The target was an RNA polymerase sigma-70 region 2 domain-containing protein from unclassified Gemmatimonadota.

Target sequence (possibly a single domain): MSVMLEPQPSQRPLIPDAALLRRVIHRDRAALIELERRHRPSLYAKAYSILMDSTLAERVVQEVFAQLWFSAERFVVRRNLWSWLRLLVVDLARAELMSRDARYARFHICWTEDD

Starting minibinder: MTLEEELEDAKRELARDVRGRKAAIAELEELEAAGDRSGEAQREIARLEAAIRQHNIWILLDKRLIRFVREEIEEERARAA

Computed backbone of the complex, before any changes:
């Protein structure tokens, strides 16, 4: 599928998340910065709603984008990128809460032995 | 690649990441049992701790991918029925 539609002369077209993700896979840091700009506020709101702590929420959101950069190929999936990012931020926020329990603190385990 | 092939690839990736985590845990346990308190040993312990944490994140992503692909297979089967 072509990744770019005809550009609009009066305003830059919004590059789809999937196209930006492909650029991130090829180590394009500008694409990561754009994804962060788009999604950081929503991810922060979700993390804060779980953690109720701005410092921890910022740390979790920073980790989401670090994982997107470090492991970009793992995000090429059947769901849109937002669905992935939302699930990841929830799981990482849960890992942060679970780290308050000494059994889980050392390795930031985000799940028990349930699933 | 077919959905079934994607599922098997995802399962292989999960298995690889689980093995990697297990190996890192074993290495950490060995290092701690040695009792070396040097700065070099402490840096290596920290490296292994970070590696184990990273493997936990990869395993989480692997499990989410497997779930997504399974859901797609179920949806495809329902459409074909």
């Amino acid at each position: 599928m072509s990744v770019m539609l005809e550009p609009q002369p009066s305003q830059r077209p919004l590059i789809p998340d999937a196209a930006l993700l492909r650029r991130v896979i090829h180590r394009d840091r500008a694409a990561l910065i754009e994804l962060e700009r788009r999604h950081r506020p929503s991810l922060y709101a979700k993390a804060y709603s779980i953690l109720m702590d701005s410092t921890l929420a910022e740390r979790v959101v920073q980790e989401v984008f670090a994982q997107l950069w470090f492991s970009a190929e793992r995000f090429v999936v059947r769901r849109n990128l937002w669905s992935w990012l939302r699930l990841l931020v929830v799981d990482l926020a849960r890992a942060e809460l679970m780290s308050r329990d000494a059994r889980y603190a050392r390795f930031h385990i985000c799940w028990t032995e349930d699933d | 690649m077919t959905l079934e092939e994607e599922l098997e690839d995802a399962k292989r990736e999960l298995a690889r990441d689980v093995r990697g985590r297990k190996a890192a845990i074993a290495e950490l346990e060995e290092l701690e049992a040695a009792g070396d308190r040097s700065g070099e040993a402490q840096r290596e312990i920290a490296r292994l701790e970070a590696a184990i944490r990273q493997h936990n994140i990869w395993i989480l992503l692997d499990k989410r991918l497997i779930r997504f692909v399974r859901e797609e297979i179920e949806e495809e089967r329902a459409r074909a029925a």

All structures and outcomes described here were predicted by computer, and none was measured experimentally.

## Mutant 1: E49D, R53K, E71F

The mutations E49D, R53K and E71F fell in the binder's second helix. Glu49 had formed a salt bridge with target Arg106, Arg53 had hydrogen-bonded to that residue's backbone, and both had touched target Phe107. Glu71 had paired with target Arg79. The predicted loss was large, and no reliable complex emerged. Shorter charged side chains may have fallen out of reach of their partners, while phenylalanine could not form a salt bridge.

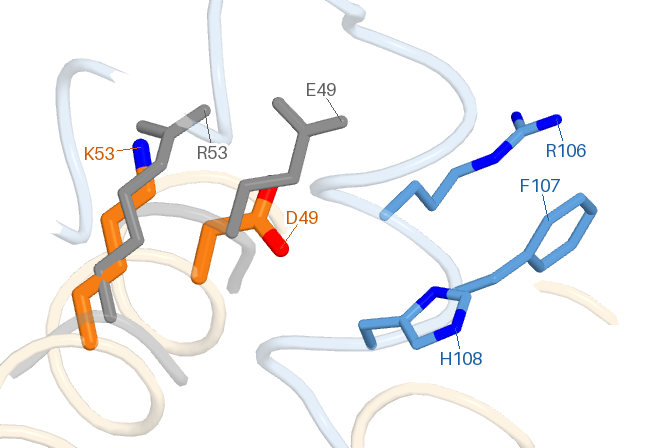
R53K and E49D near target Arg106, Phe107 and His108, with old side chains gray, new ones orange and target residues blue. In every panel, a dashed line is a polar contact in that particular model; the text goes by what most predictions agree on, which may be fewer bonds.

## Mutant 2: W58R

W58R replaced a tryptophan that lay against target Phe70 and Arg74 and hydrogen-bonded to Ser71. Predicted binding was far weaker, with no dependable placement of the binder. The mutation probably removed a useful broad packing surface and brought a positive charge close to Arg74.

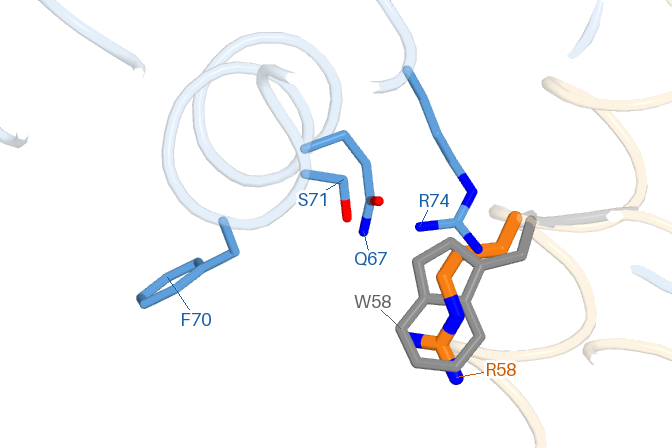
W58R with target Gln67, Phe70, Ser71 and Arg74.

## Mutant 3: E49W, R53W, I59Y

E49W and R53W altered the pair facing target Arg106 and Phe107, while I59Y replaced an isoleucine touching target Trp111. This mutant scored far below the starting design, and its position was uncertain. The large rings may have crowded the site while sacrificing the polar contacts to Arg106.

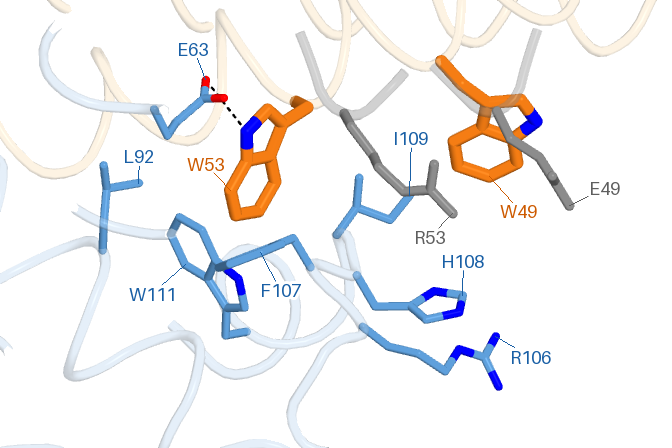
R53W and E49W near target Arg106, Phe107, His108 and Trp111.

## Mutant 4: E13Q, E32K, E72S

E13Q, E32K and E72S removed glutamates that had paired with target Arg74, Arg106 and Arg79, respectively. A predicted loss followed. The binder shifted: Gln13 still touched Arg74, Ser72 only grazed Arg79, and Lys32 found no stable partner. Binder Leu28 and Glu49 also left target Phe107. Less negative charge facing these arginines was a plausible cause, though no single mutation could be blamed.

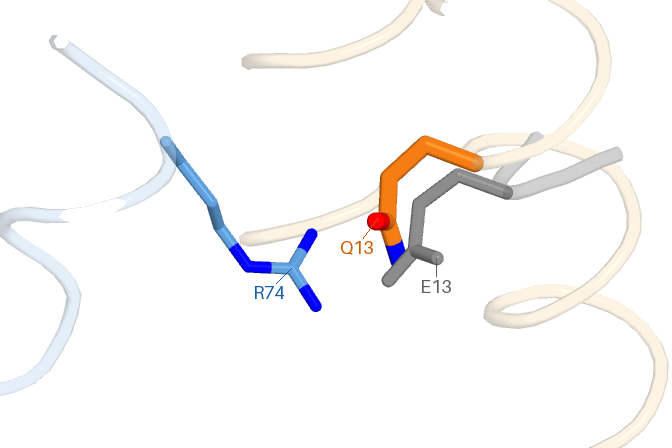
E13Q beside target Arg74.

## Mutant 5: R53Y, L61A, E72D

This mutant combined R53Y, beside target residues 106 to 108, with L61A and E72D. Leu61 had rested on target Arg74, Phe75 and Trp84, and Glu72 had paired with Arg79. Predicted binding was much weaker, and no credible binding mode was found. Alanine may have left a hydrophobic cavity, although the other mutations could also have contributed.

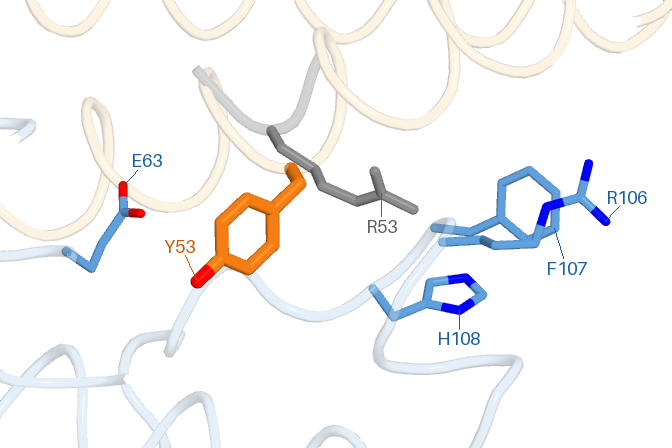
R53Y with target Glu63, Arg106, Phe107 and His108.

## Mutant 6: L60H, K63N, F68K

L60H, K63N and F68K changed the second helix. Leu60 had contacted target Asp91 and Cys110, Lys63 had brushed Asp115, and Phe68 had packed against Arg79, Trp84 and Leu87. The mutant scored below the current lead. His60 hydrogen-bonded to Asp91 and touched Trp111, but Asn63 had no lasting contact, and Lys68 scarcely reached Trp84, which binder Leu61 also left. The new hydrogen bond apparently did not offset the lost hydrophobic packing.

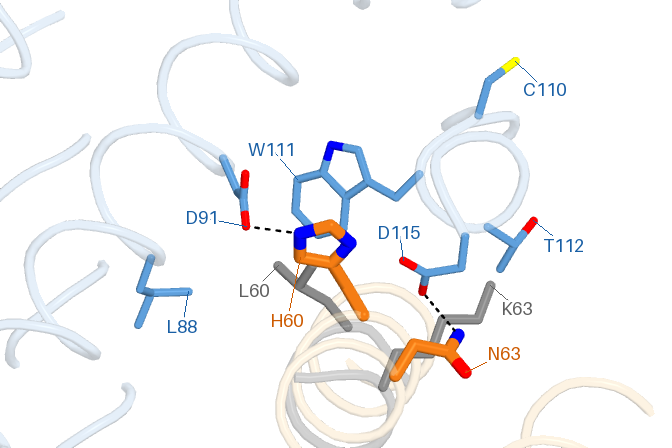
L60H and K63N near target Asp91, Cys110, Trp111 and Asp115.

## Mutant 7: E6W, R53D, Q54M

E6W removed a salt bridge to target Arg78, R53D reversed the charge beside target Arg106, and Q54M replaced a glutamine that hydrogen-bonded to target Gln67 and touched Phe70. The result was a large predicted loss, without a trustworthy structure. Each mutation gave up a polar contact, so the cause could not be narrowed down.

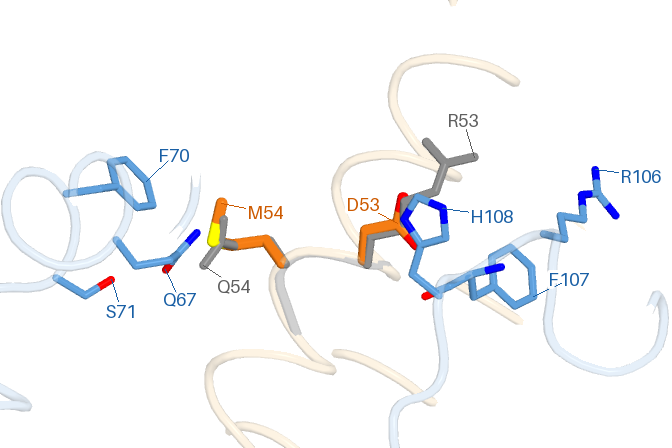
Q54M and R53D, in superposition, with target Gln67, Phe70, Arg106 and Phe107.

## Mutant 8: E49I, R53L, W58M

E49I and R53L made the pair facing target Arg106 and Phe107 aliphatic, and W58M removed the ring lying on target Phe70 and Arg74. Predicted binding was weaker. The binder adopted another orientation, with Ile49 and Leu53 disengaged and Met58 against target Arg78. Flexible methionine may have been a poor substitute for the flat ring, although its effect was not isolated.

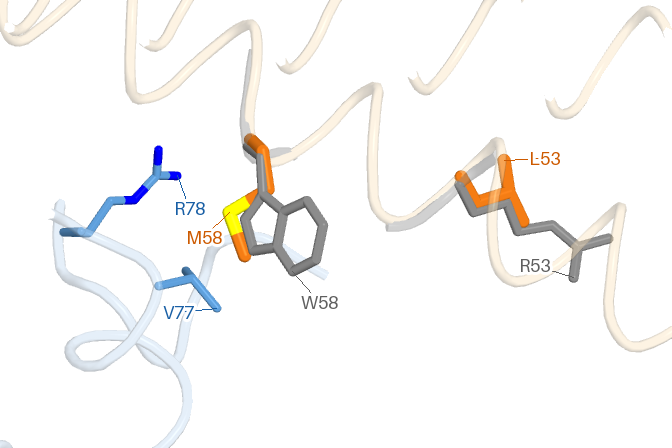
W58M and R53L, in superposition, with target Val77 and Arg78.

## Mutant 9: I57M

I57M changed a second-helix residue that packed against target Gln67 and Leu92. It scored above the starting design and became the current lead. Met57 kept those contacts and also reached target Glu63, while binder Leu60 gained Leu92. Binder Asn56 lost its hydrogen bond to the Phe107 backbone, and Phe68 left Arg79. The longer, unbranched side chain probably fitted this part of the target's helical surface more closely.

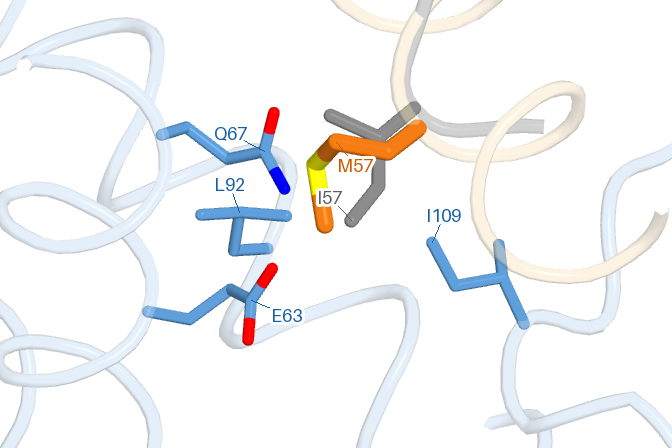
I57M with target Glu63, Gln67, Leu92 and Ile109.

## Mutant 10: I52N, L61N, F68M

I52N, L61N and F68M were introduced together. In the current lead, Ile52 touched target Phe107, Leu61 lay on Phe75 and Leu88, and Phe68 met Trp84. The mutant scored far below that lead and could not be placed reliably. Polar asparagines probably suited these hydrophobic surfaces poorly, and methionine offered Trp84 no aromatic face.

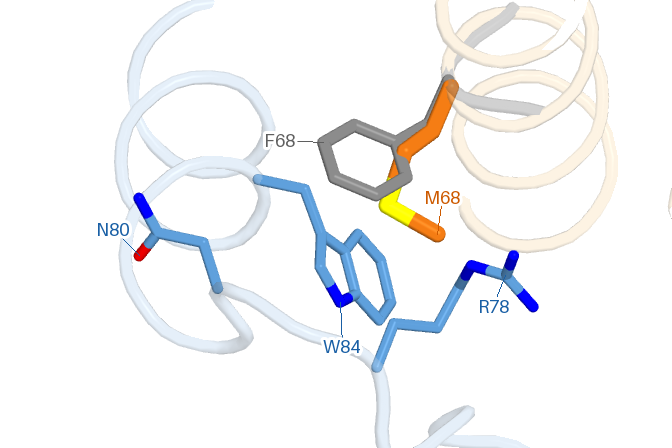
F68M, in superposition, with target Arg78, Asn80 and Trp84.

## Mutant 11: L61Y

L61Y enlarged the side chain resting on target Phe75 and Leu88. Predicted binding weakened. The binder docked differently, with Tyr61 against target Trp84. Together with the alanine and asparagine mutants, which carried other changes, this suggested a site suited to a medium-sized hydrophobic residue.

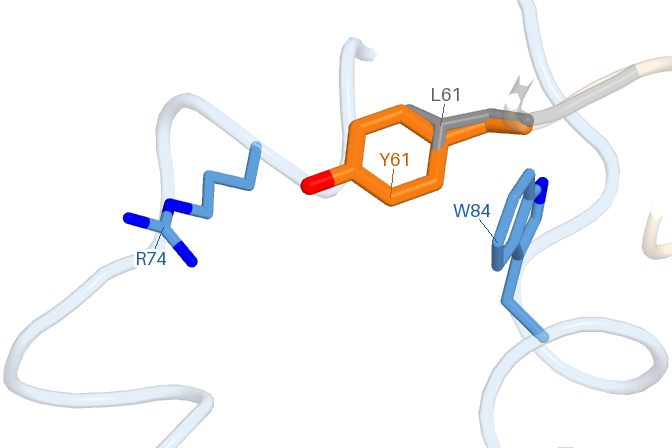
L61Y, in superposition, with target Arg74 and Trp84.

## Mutant 12: E6D, E32Y, R64I

E6D and E32Y changed first-helix glutamates paired with target Arg78 and Arg106. R64I replaced an arginine that lay across target Trp84 and Leu87 and formed a salt bridge with Asp91. The predicted gain was large, and this mutant became the current lead, retaining Met57.

Asp6 kept the salt bridge and packed against Arg78, while Tyr32 made no persistent contact. Ile64 touched Trp84, Leu87 and Leu88. Binder Phe68 regained Arg79 and hydrogen-bonded to it through the backbone, and Leu61 contacted Arg74 as Glu13 stopped packing there. Isoleucine plausibly suited the hydrophobic patch better than arginine, but the gain could only be credited to the combination.

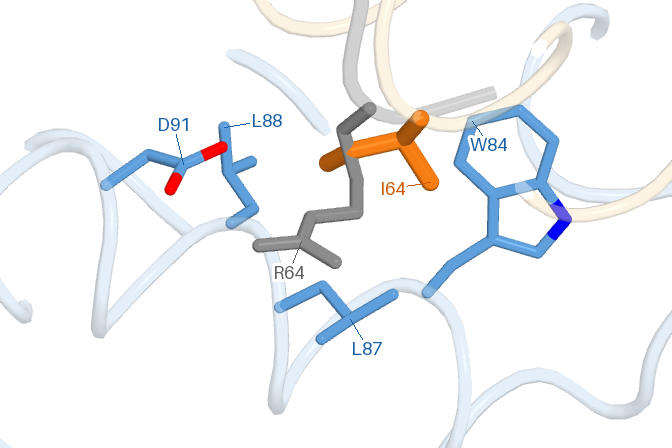
R64I with target Trp84, Leu87, Leu88 and Asp91.

## Mutant 13: Q54N

Q54N shortened the binder side chain that hydrogen-bonded to target Gln67. Predicted binding was far weaker than for the current lead, and the arrangement of the complex became uncertain. The amide, now one methylene closer to the backbone, probably could no longer reach its partner.

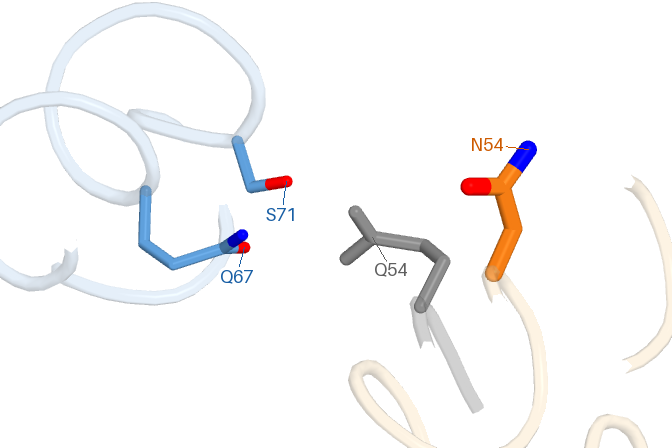
Q54N with target Gln67 and Ser71.

## Mutant 14: D6N, L60V, V69L

D6N and V69L altered residues contacting target Arg78, and L60V shortened a leucine packed against target Leu88, Asp91 and Leu92. Together they produced a large predicted loss. Asn6 only brushed Arg78 and Val60 hardly reached Leu92, although Leu69 still touched Arg78. Binder Leu65 left Arg78, and Phe68 lost its backbone hydrogen bond. A new salt bridge from binder Glu75 to target Arg79 apparently could not compensate for the lost charge and packing.

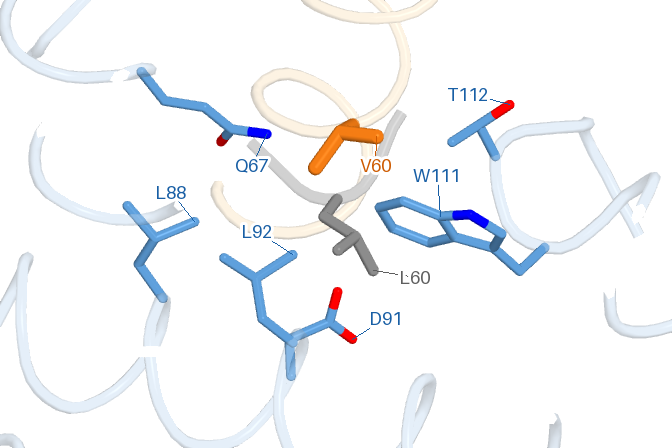
L60V with target Leu88, Asp91 and Leu92.

## Mutant 15: E72K

E72K reversed the charge of a glutamate that paired with Arg78 and Arg79 in a target loop. The mutant scored far below the current lead, with no convincing bound structure. Attraction to the arginines had most likely become repulsion.

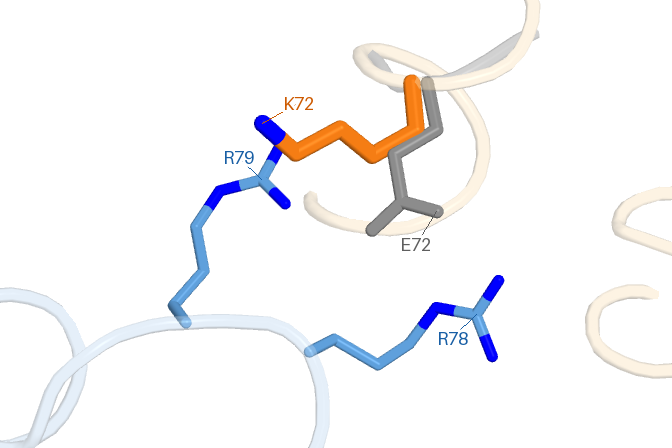
E72K, in superposition, with target Arg78 and Arg79.

## Mutant 16: D17M, E71H, E72K

D17M, E71H and E72K removed acids paired with target arginines: Asp17 with Arg74, Glu71 with Arg79, and Glu72 with Arg78 and Arg79. Predicted binding was much weaker, and the binder's position was unresolved. Since E72K alone had caused a large predicted loss, the result said little about the other mutations.

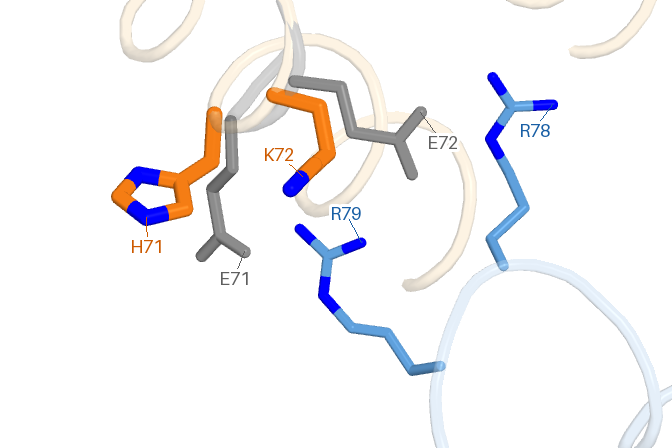
E72K and E71H, in superposition, with target Arg78 and Arg79.

## The final design and the target's preferences

The best design was mutant 12, carrying E6D, E32Y, I57M and R64I. It scored far above the starting design, and its interface was predicted with confidence.

Final sequence: MTLEEDLEDAKRELARDVRGRKAAIAELEELYAAGDRSGEAQREIARLEAAIRQHNMWILLDKILIRFVREEIEEERARAA

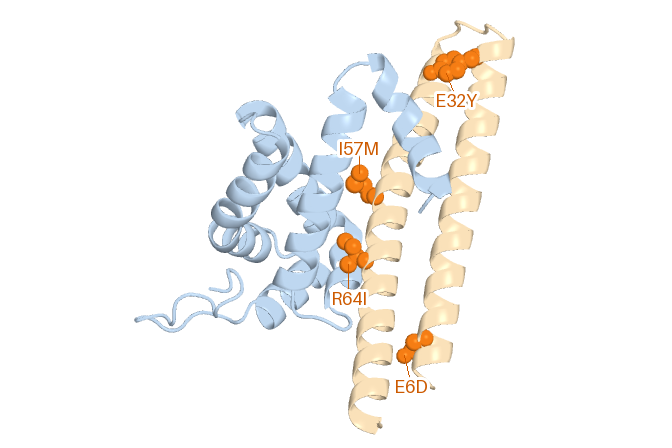
The final complex, with the target pale blue, the binder pale orange and side chains that differ from the start as orange spheres.

The predictions favored a hydrophobic face on the binder's second helix. Met57 reached target Glu63, Gln67 and Leu92, while Leu60, Leu61, Ile64, Leu65 and Phe68 covered the patch formed by target Phe75, Trp84, Leu87, Leu88 and Leu92. Methionine was preferred to isoleucine at 57 and leucine to tyrosine at 61; support for the other choices came from contacts and combined mutations. Binder Trp58 supplied a broad ring against target Arg74, and position 54 appeared to need glutamine's full reach to target Gln67.

Around this core, the predictions favored acids facing the target's arginines: Asp17 and Asp62 at Arg74, Asp6 and Glu72 at Arg78, and Glu71 and Glu72 at Arg79. Contacts with target Arg106 and Phe107 were absent from the final interface, although every mutant that changed binder Arg53, always alongside other mutations, had been a predicted loss. The clearest things to avoid were positive charge at 58 or 72, a shorter amide at 54 and a bulky ring at 61, and probably also small or polar residues within the hydrophobic face.